# Interface edits in a minibinder against a PIN domain-containing protein

The target is a PIN domain-containing protein from the Terrabacteria group.

Target sequence: MKRVLFDSDVLLDVLAQRRDFIVASALALDTVAQGKVQGYVSGHAVTNIFYILRRQIGNKAARELISRLLQRLQVASVTDEVIRRALQSFIADFEDAVTSETAKAEGLELIVTRNKSDFVASSVPAMLPEEFLATLSE

Starting binder sequence: MKNFPKEELERRQKAFYKRAYKLLKMVVEAYNKGDISLHEYLEKEKEELKKIKAEIMKPKKISFLLLAFIIMLNEYKKLAQ

A model of the two together, with the target as the first chain:
């Protein structure tokens, strides 16, 4: 079973109602519920998602929703080693560098993201949600 | 066989999520177009929508498809008011 990291933008497509992207991102995430892949989210992404949710639905509801999301998704650890490698990465955006190094350190095989171009220098390959879904057809 | 067949449970779950996917696409399309006529259809499907909402509220593993549907349904209702 492929082990896949879902970038925060894919989760936010659903949680923040990004209308143009919500269907593809919801389907991509639900491949975890279908048992087609093992899904991960990085520790720093969970923090970012929490603060966005907190502004929308408050602290208690945000914590409850994240707890439910993590019944499906595993958290990939953001360690000292990951951060130090990200600081030396050729990936321009530091948050994306941390995402890439987190995926690498966890041994994940793929990053699903809407910002595929941000990950050109990533050793872990990146796909758009639609591209990812196409690899799992059936 | 006295036990409920695994294949039948899986088929029923797949049909339920396939229906939720169809509804999600309909709602997103109607919302993006500003098409308020879908409101009448959604009122006719009121009992089905209650079942989908109840499924999401159960203390079990979440479905991102069902979550996306409920989120978009709520946004569509605001548009149609």
């Amino acid at each position: 079973m492929k082990r896949v990291l879902f970038d925060s933008d894919v989760l936010l497509d659903v949680l923040a109602q990004r209308r143009d992207f919500i269907v593809a991102s919801a389907l991509a995430l639900d491949t975890v519920a279908q048992g087609k892949v093992q899904g991960y989210v990085s520790g720093h992404a969970v923090t970012n998602i929490f603060y966005i949710l907190r502004r929308q639905i408050g602290n208690k509801a945000a914590r409850e929703l994240i707890s439910r999301l993590l019944q499906r998704l595993q958290v990939a650890s953001v360690t000292d080693e990951v951060i130090r490698r990200a600081l030396q990465s050729f990936i321009a955006d530091f948050e994306d560098a941390v995402t890439s190094e987190t995926a690498k350190a966890e041994g994940l095989e793929l990053i699903v993201t809407r910002n595929k171009s941000d990950f050109v220098a990533s050793s872990v390959p990146a796909m758009l949600p639609e591209e990812f879904l196409a690899t799992l057809s059936e | 066989m006295k036990n409920f067949p695994k294949e039948e449970l899986e088929r029923r779950q797949k049909a339920f999520y396939k229906r939720a996917y169809k509804l999600l696409k309909m709602v997103v399309e109607a919302y993006n177009k500003g098409d308020i006529s879908l409101h009448e259809y959604l009122e006719k499907e009121k009992e089905e929508l209650k079942k989908i909402k109840a499924e999401i509220m159960k203390p079990k593993k979440i479905s991102f498809l069902l979550l996306a549907f409920i989120i978009m349904l709520n946004e569509y209702k605001k548009l149609a008011q």

All structures and binding outcomes here come from computation, not measurement.

## 1. M72L

The predicted change in binding for M72L is a large decrease. In the starting design, M72 on binder helix 3 rests against target R19 and I22, whereas the leucine variant cannot be placed reliably. This site may need the reach of an unbranched, nonpolar side chain. The starting sequence remains the working design.

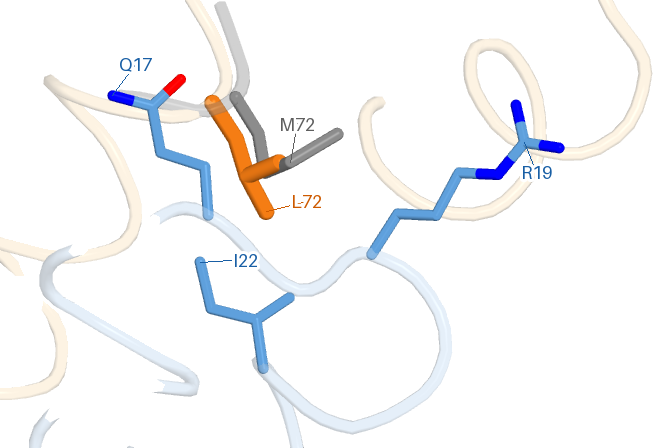
M72L beside target Q17, R19 and I22, with the old side chain gray, the new one orange and target residues blue. These views use one predicted model apiece and draw its polar contacts as dashes; the discussion ignores those that don't recur across predictions.

## 2. S63Y+I71N+E75F

If S63Y+I71N+E75F is engineered into this binder, the target is expected to find it a far looser partner. Beforehand, loop residue S63 hydrogen-bonds to target D30, while on helix 3, I71 meets target V14 and Q17 and E75 meets target Q17. The variant has no dependable binding geometry and is dropped, with no single edit identifiable as the cause.

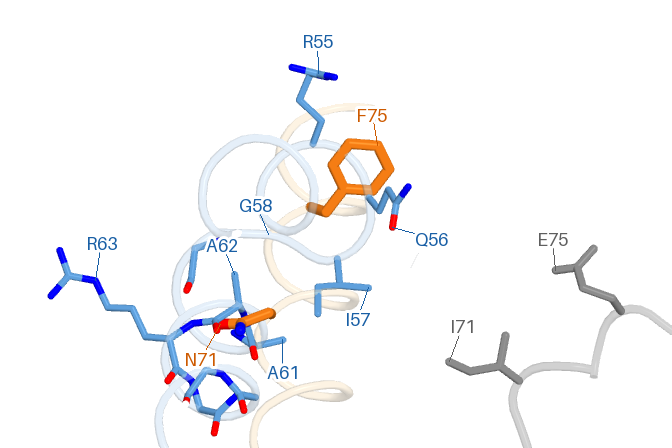
I71N and E75F, overlaid on the earlier design's pose, with target residues R55 through I66.

## 3. Y17R

Predicted binding by the Y17R variant surpasses that of the working design. Y17 on binder helix 1 has no lasting contact, but arginine lies against target D30 and Q34 and forms a salt bridge with D30. Binder L65 also settles against target A26, L27 and D30, although binder S63 and F64 lose their hydrogen bonds to D30. The charge pairing and added packing plausibly outweigh those losses. Y17R is carried forward.

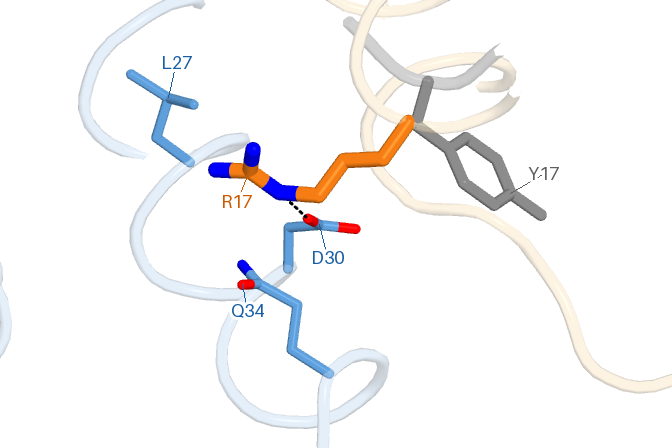
Y17R with target L27, D30 and Q34.

## 4. R17M+H39I+I71L

As far as binding the target goes, R17M+H39I+I71L is predicted to be beneficial. Methionine gives up the salt bridge and only grazes target D30, while binder S63 and F64 regain their hydrogen bonds to it. Position 39 on helix 2 makes no stable contact in either form. L71 keeps target Q17 but loses the isoleucine's contacts with target V14 and L15. These mixed changes do not readily explain the gain. All three edits enter the working design.

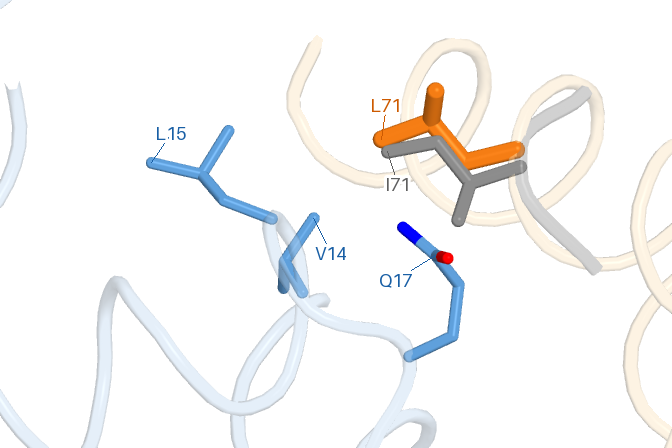
I71L with target V14, L15 and Q17.

## 5. K61E+I62S+L67F

The prediction flags K61E+I62S+L67F as probably indistinguishable from the working design. In the binder loop, position 61 stays against target R72 despite the charge reversal. Serine loses the packing of I62 on target R68 and L69 and its backbone hydrogen bond to R72. On helix 3, position 67 trades target V14 for target L15 and L65. Gains may offset losses, and the edits are not kept.

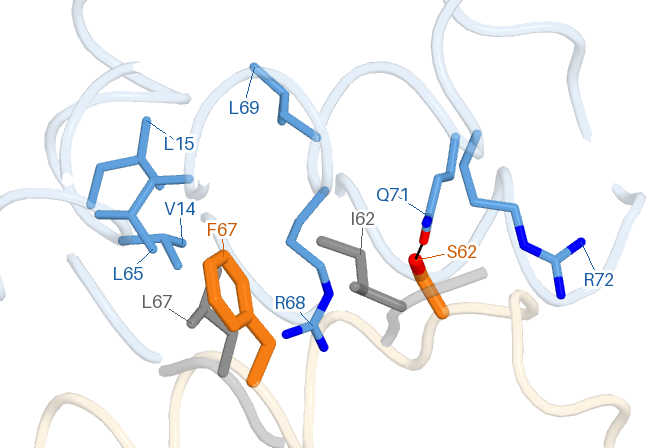
L67F and I62S with target V14, L15, L65, R68, L69, Q71 and R72.

## 6. M72R

For M72R, the computed change in binding is a large decrease. Arginine still touches target I22 and hydrogen-bonds to the backbone of target Q17 and R18. However, it leaves target R19, which also loses its hydrogen bond from binder N32. A positive charge is probably unwelcome beside these target arginines. Taken with M72L, this suggests that both shape and nonpolar character matter, and M72 stays.

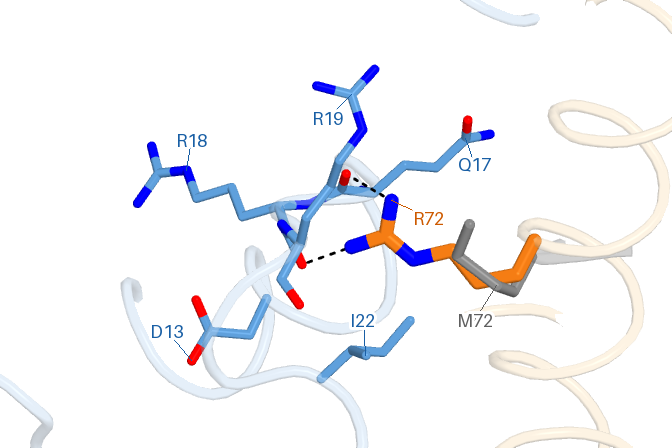
M72R with target D13, Q17, R18, R19 and I22.

## 7. Q13R+K58P

With Q13R+K58P built in, the binder is predicted to be a far tighter partner for the target. Position 13 on helix 1 has no persistent contact before or after. Backbone hydrogen bonds to target R68 disappear from binder I56 and loop position 58. Meanwhile, binder K61 gains a hydrogen bond to the backbone of target Q71, binder M17 reaches target Q34, and binder L65 reaches target A26.

Proline may stiffen the loop in a useful shape, or arginine may improve longer-range electrostatics, but neither edit is tested alone. Both are carried forward.

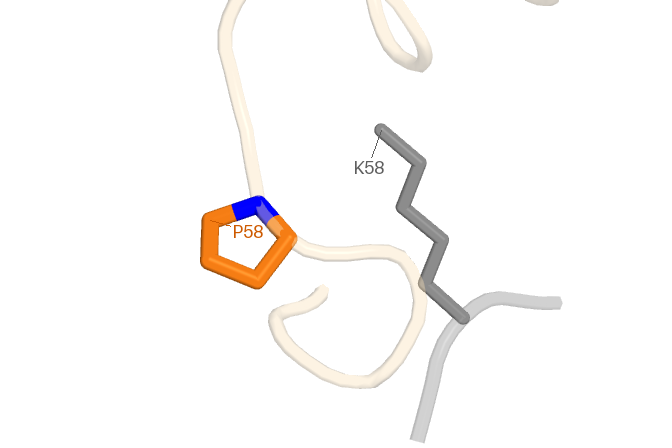
K58P, with the old binder overlaid on the new pose and no target residue near enough to draw.

## 8. F64N

Modelled binding by the F64N variant trails far behind that of the working design. F64, at the start of binder helix 3, nestles among target L29, D30, L69, R72 and L73, with a backbone hydrogen bond to D30. Asparagine leaves the complex without a trustworthy arrangement, presumably because a small polar group cannot fill this leucine-rich pocket. F64 is retained.

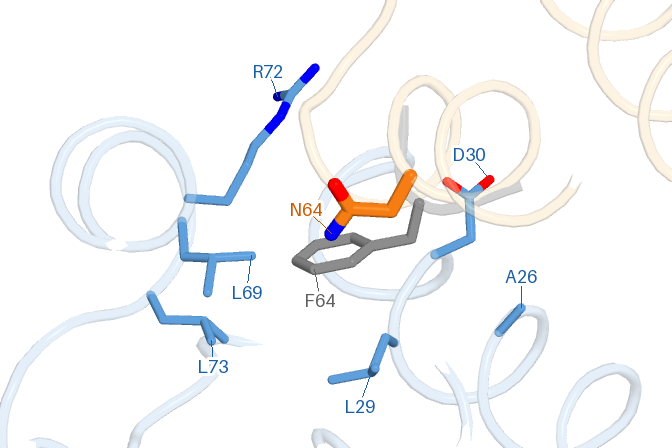
F64N, overlaid on the earlier design's pose, with target A26, L29, D30, L69, R72 and L73.

## 9. M17R+Y21L

For target binding, M17R+Y21L is predicted to be neutral. On helix 1, arginine touches target Q34 as methionine does, without restoring the earlier salt bridge. L21 keeps the tyrosine's contact with target L27 but loses target V23, and binder F64 loses its backbone hydrogen bond to target D30. Both edited positions appear tolerant, and the working design is unchanged.

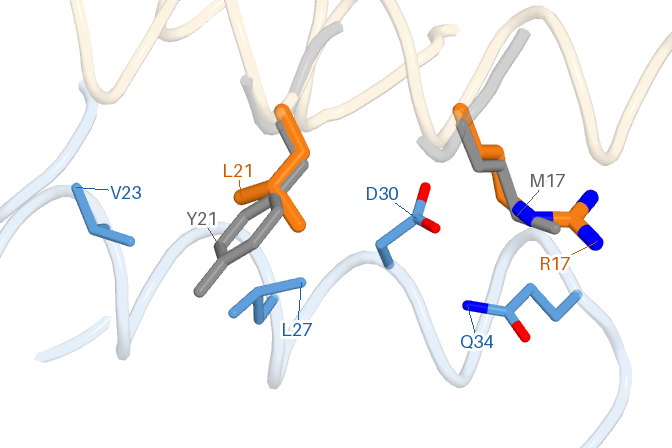
Y21L and M17R with target V23, L27, D30 and Q34.

## 10. Y21R+F64L+L67I

Y21R+F64L+L67I is flagged by the prediction as probably much looser than the working design. R21 retains target L27 but not V23, and I67 loses the contact with target L65. L64 still meets target L29 and L69 but no longer reaches D30, R72 or L73. An underfilled pocket is a plausible cause, though the other edits may contribute. The set is dropped.

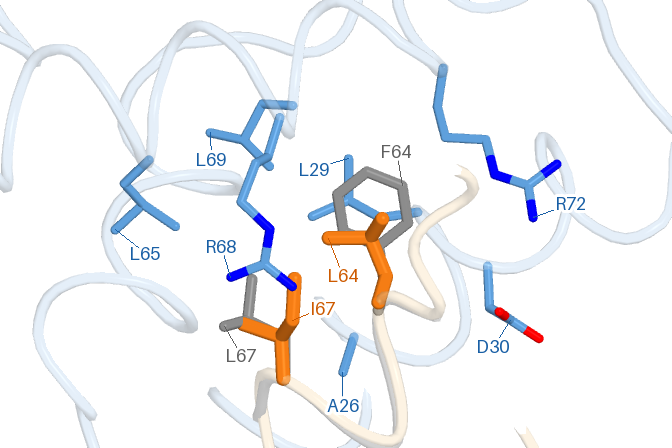
F64L and L67I with target A26, L29, D30, L65, R68, L69 and R72.

## 11. K61E+L67F+L71K

The expected effect of K61E+L67F+L71K on binding is a large decrease. The binder shifts, and all three positions disengage: 61 from target Q71 and R72, 67 from target L65, and 71 from target V14, L15 and Q17. Because K61E and L67F appear in neutral trial 5, suspicion falls on placing lysine against nonpolar V14 and L15. The backgrounds differ, so this remains an inference. None of the edits is kept.

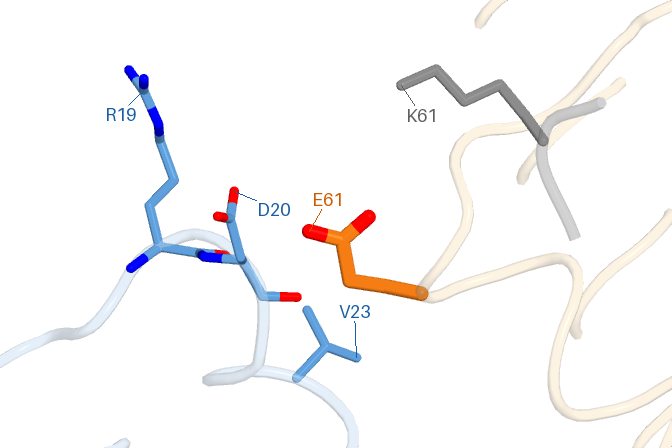
K61E, with the old binder overlaid on the new pose, and target R19, D20 and V23.

## 12. K25W+S63K

If K25W+S63K is introduced, the target is predicted to hold the binder far more loosely. In the working design, K25 on helix 1 lies against target V23, and S63 just brushes target D30. The variant finds no convincing placement and is discarded. As with S63Y in trial 2, a larger residue beside binder F64 may cause crowding, but neither trial isolates position 63.

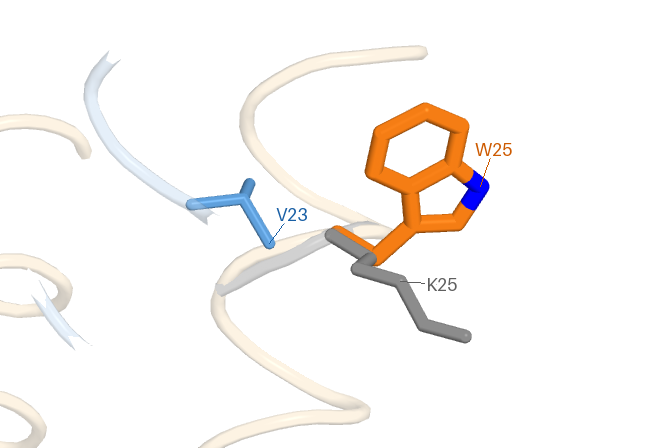
K25W, overlaid on the earlier design's pose, with target V23.

## 13. M17R+Y31N+L71N

Computed binding by the M17R+Y31N+L71N variant resembles that of the working design. On helix 1, R17 keeps target Q34, and N31 stays against target R19 while adding a hydrogen bond to it. N71 exchanges the leucine's packing for a hydrogen bond to the backbone of target V14. Polar contacts may compensate for lost packing, which suggests that asparagine at 71 alone does not explain trial 2. The edits are not adopted.

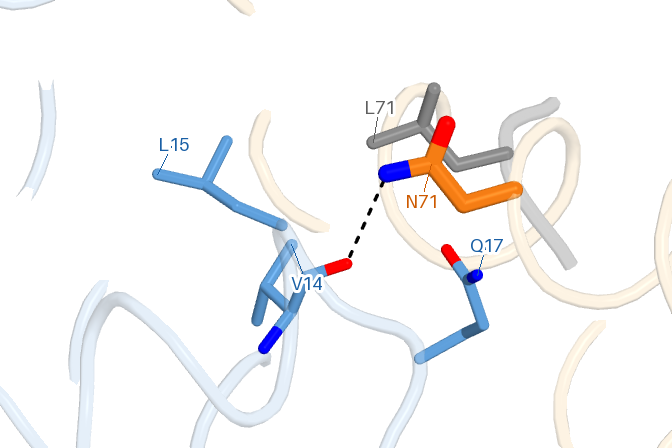
L71N with target V14, L15 and Q17.

## 14. Y21L+E75A

In terms of predicted binding, Y21L+E75A is neutral. L21 again keeps target L27 and loses V23. On helix 3, alanine only skims target Q17, against which E75 rests. Both diminished contacts seem dispensable, and the working design stands.

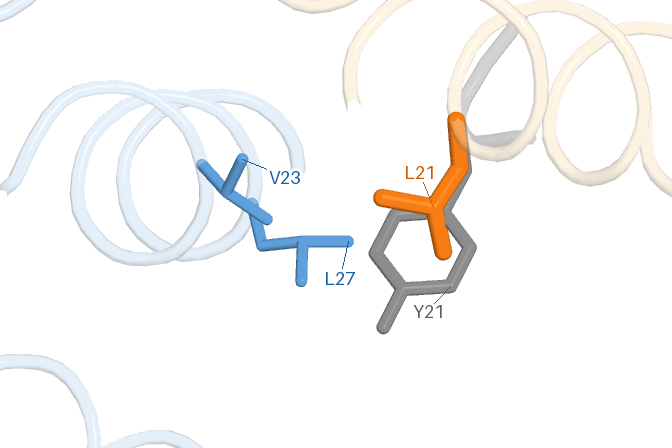
Y21L with target V23 and L27.

## 15. N32W+F64V+L71I

The prediction marks N32W+F64V+L71I as probably far looser than the working design, with no reliable bound structure. Tryptophan replaces the helix 1 asparagine that hydrogen-bonds to target R19, valine removes the ring from the target's leucine-rich pocket, and position 71 reverts to isoleucine. Loss of F64 fits trials 8 and 10, although its share cannot be separated here. The edits are dropped.

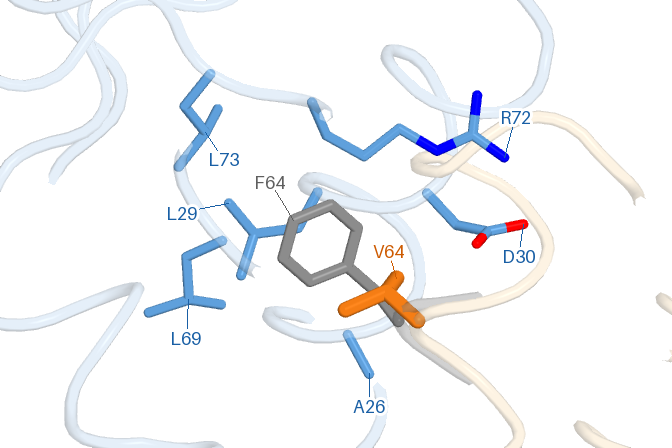
F64V, overlaid on the earlier design's pose, with target A26, L29, D30, L69, R72 and L73.

## 16. L65H

The modelled change in binding for L65H is a decrease. Binder L65 on helix 3 covers target A26, L27 and D30. Histidine adds hydrogen bonds to D30 but loses A26, and binder F64 slips away from target L73. Nonpolar fit appears to be worth more here than the new bonds, so leucine stays.

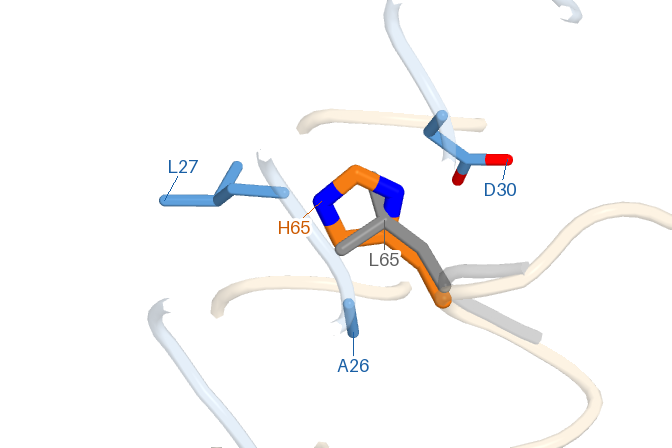
L65H with target A26, L27 and D30.

## What the target wants from a binder

The best design comes from trial 7. It carries Q13R+Y17M+H39I+K58P+I71L relative to the start and is predicted to bind far better.

Final binder sequence: MKNFPKEELERRRKAFMKRAYKLLKMVVEAYNKGDISLIEYLEKEKEELKKIKAEIMPPKKISFLLLAFILMLNEYKKLAQ

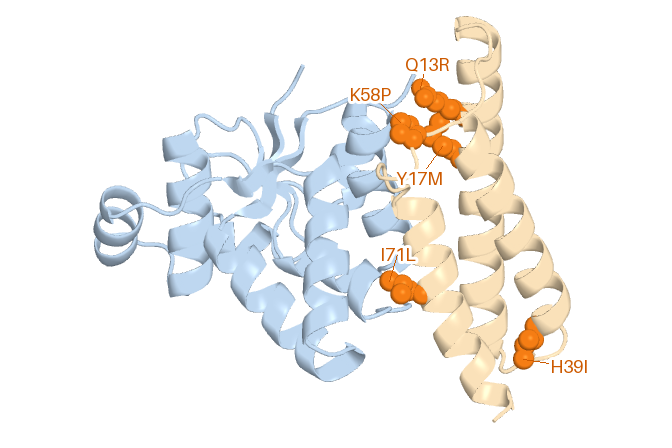
The whole final complex, with the target pale blue, the binder pale orange and side chains that differ from the start as orange spheres.

The predictions favor an interface carried by binder helix 3. They call for phenylalanine at 64 in the pocket of target L29, L69 and L73, leucine at 65 over target A26 and L27, and methionine at 72 against target R19 and I22. They also favor binder R13 and P58 together, although neither steadily touches the target.

Within the combinations tried, the binder accepts methionine or arginine at 17, tyrosine or leucine at 21, asparagine at 31 and 71, and alanine at 75. The predictions argue against smaller residues at 64, histidine at 65, and leucine or arginine at 72, even where hydrogen bonds are gained. With less certainty, they also disfavor large side chains at 63 and lysine at 71.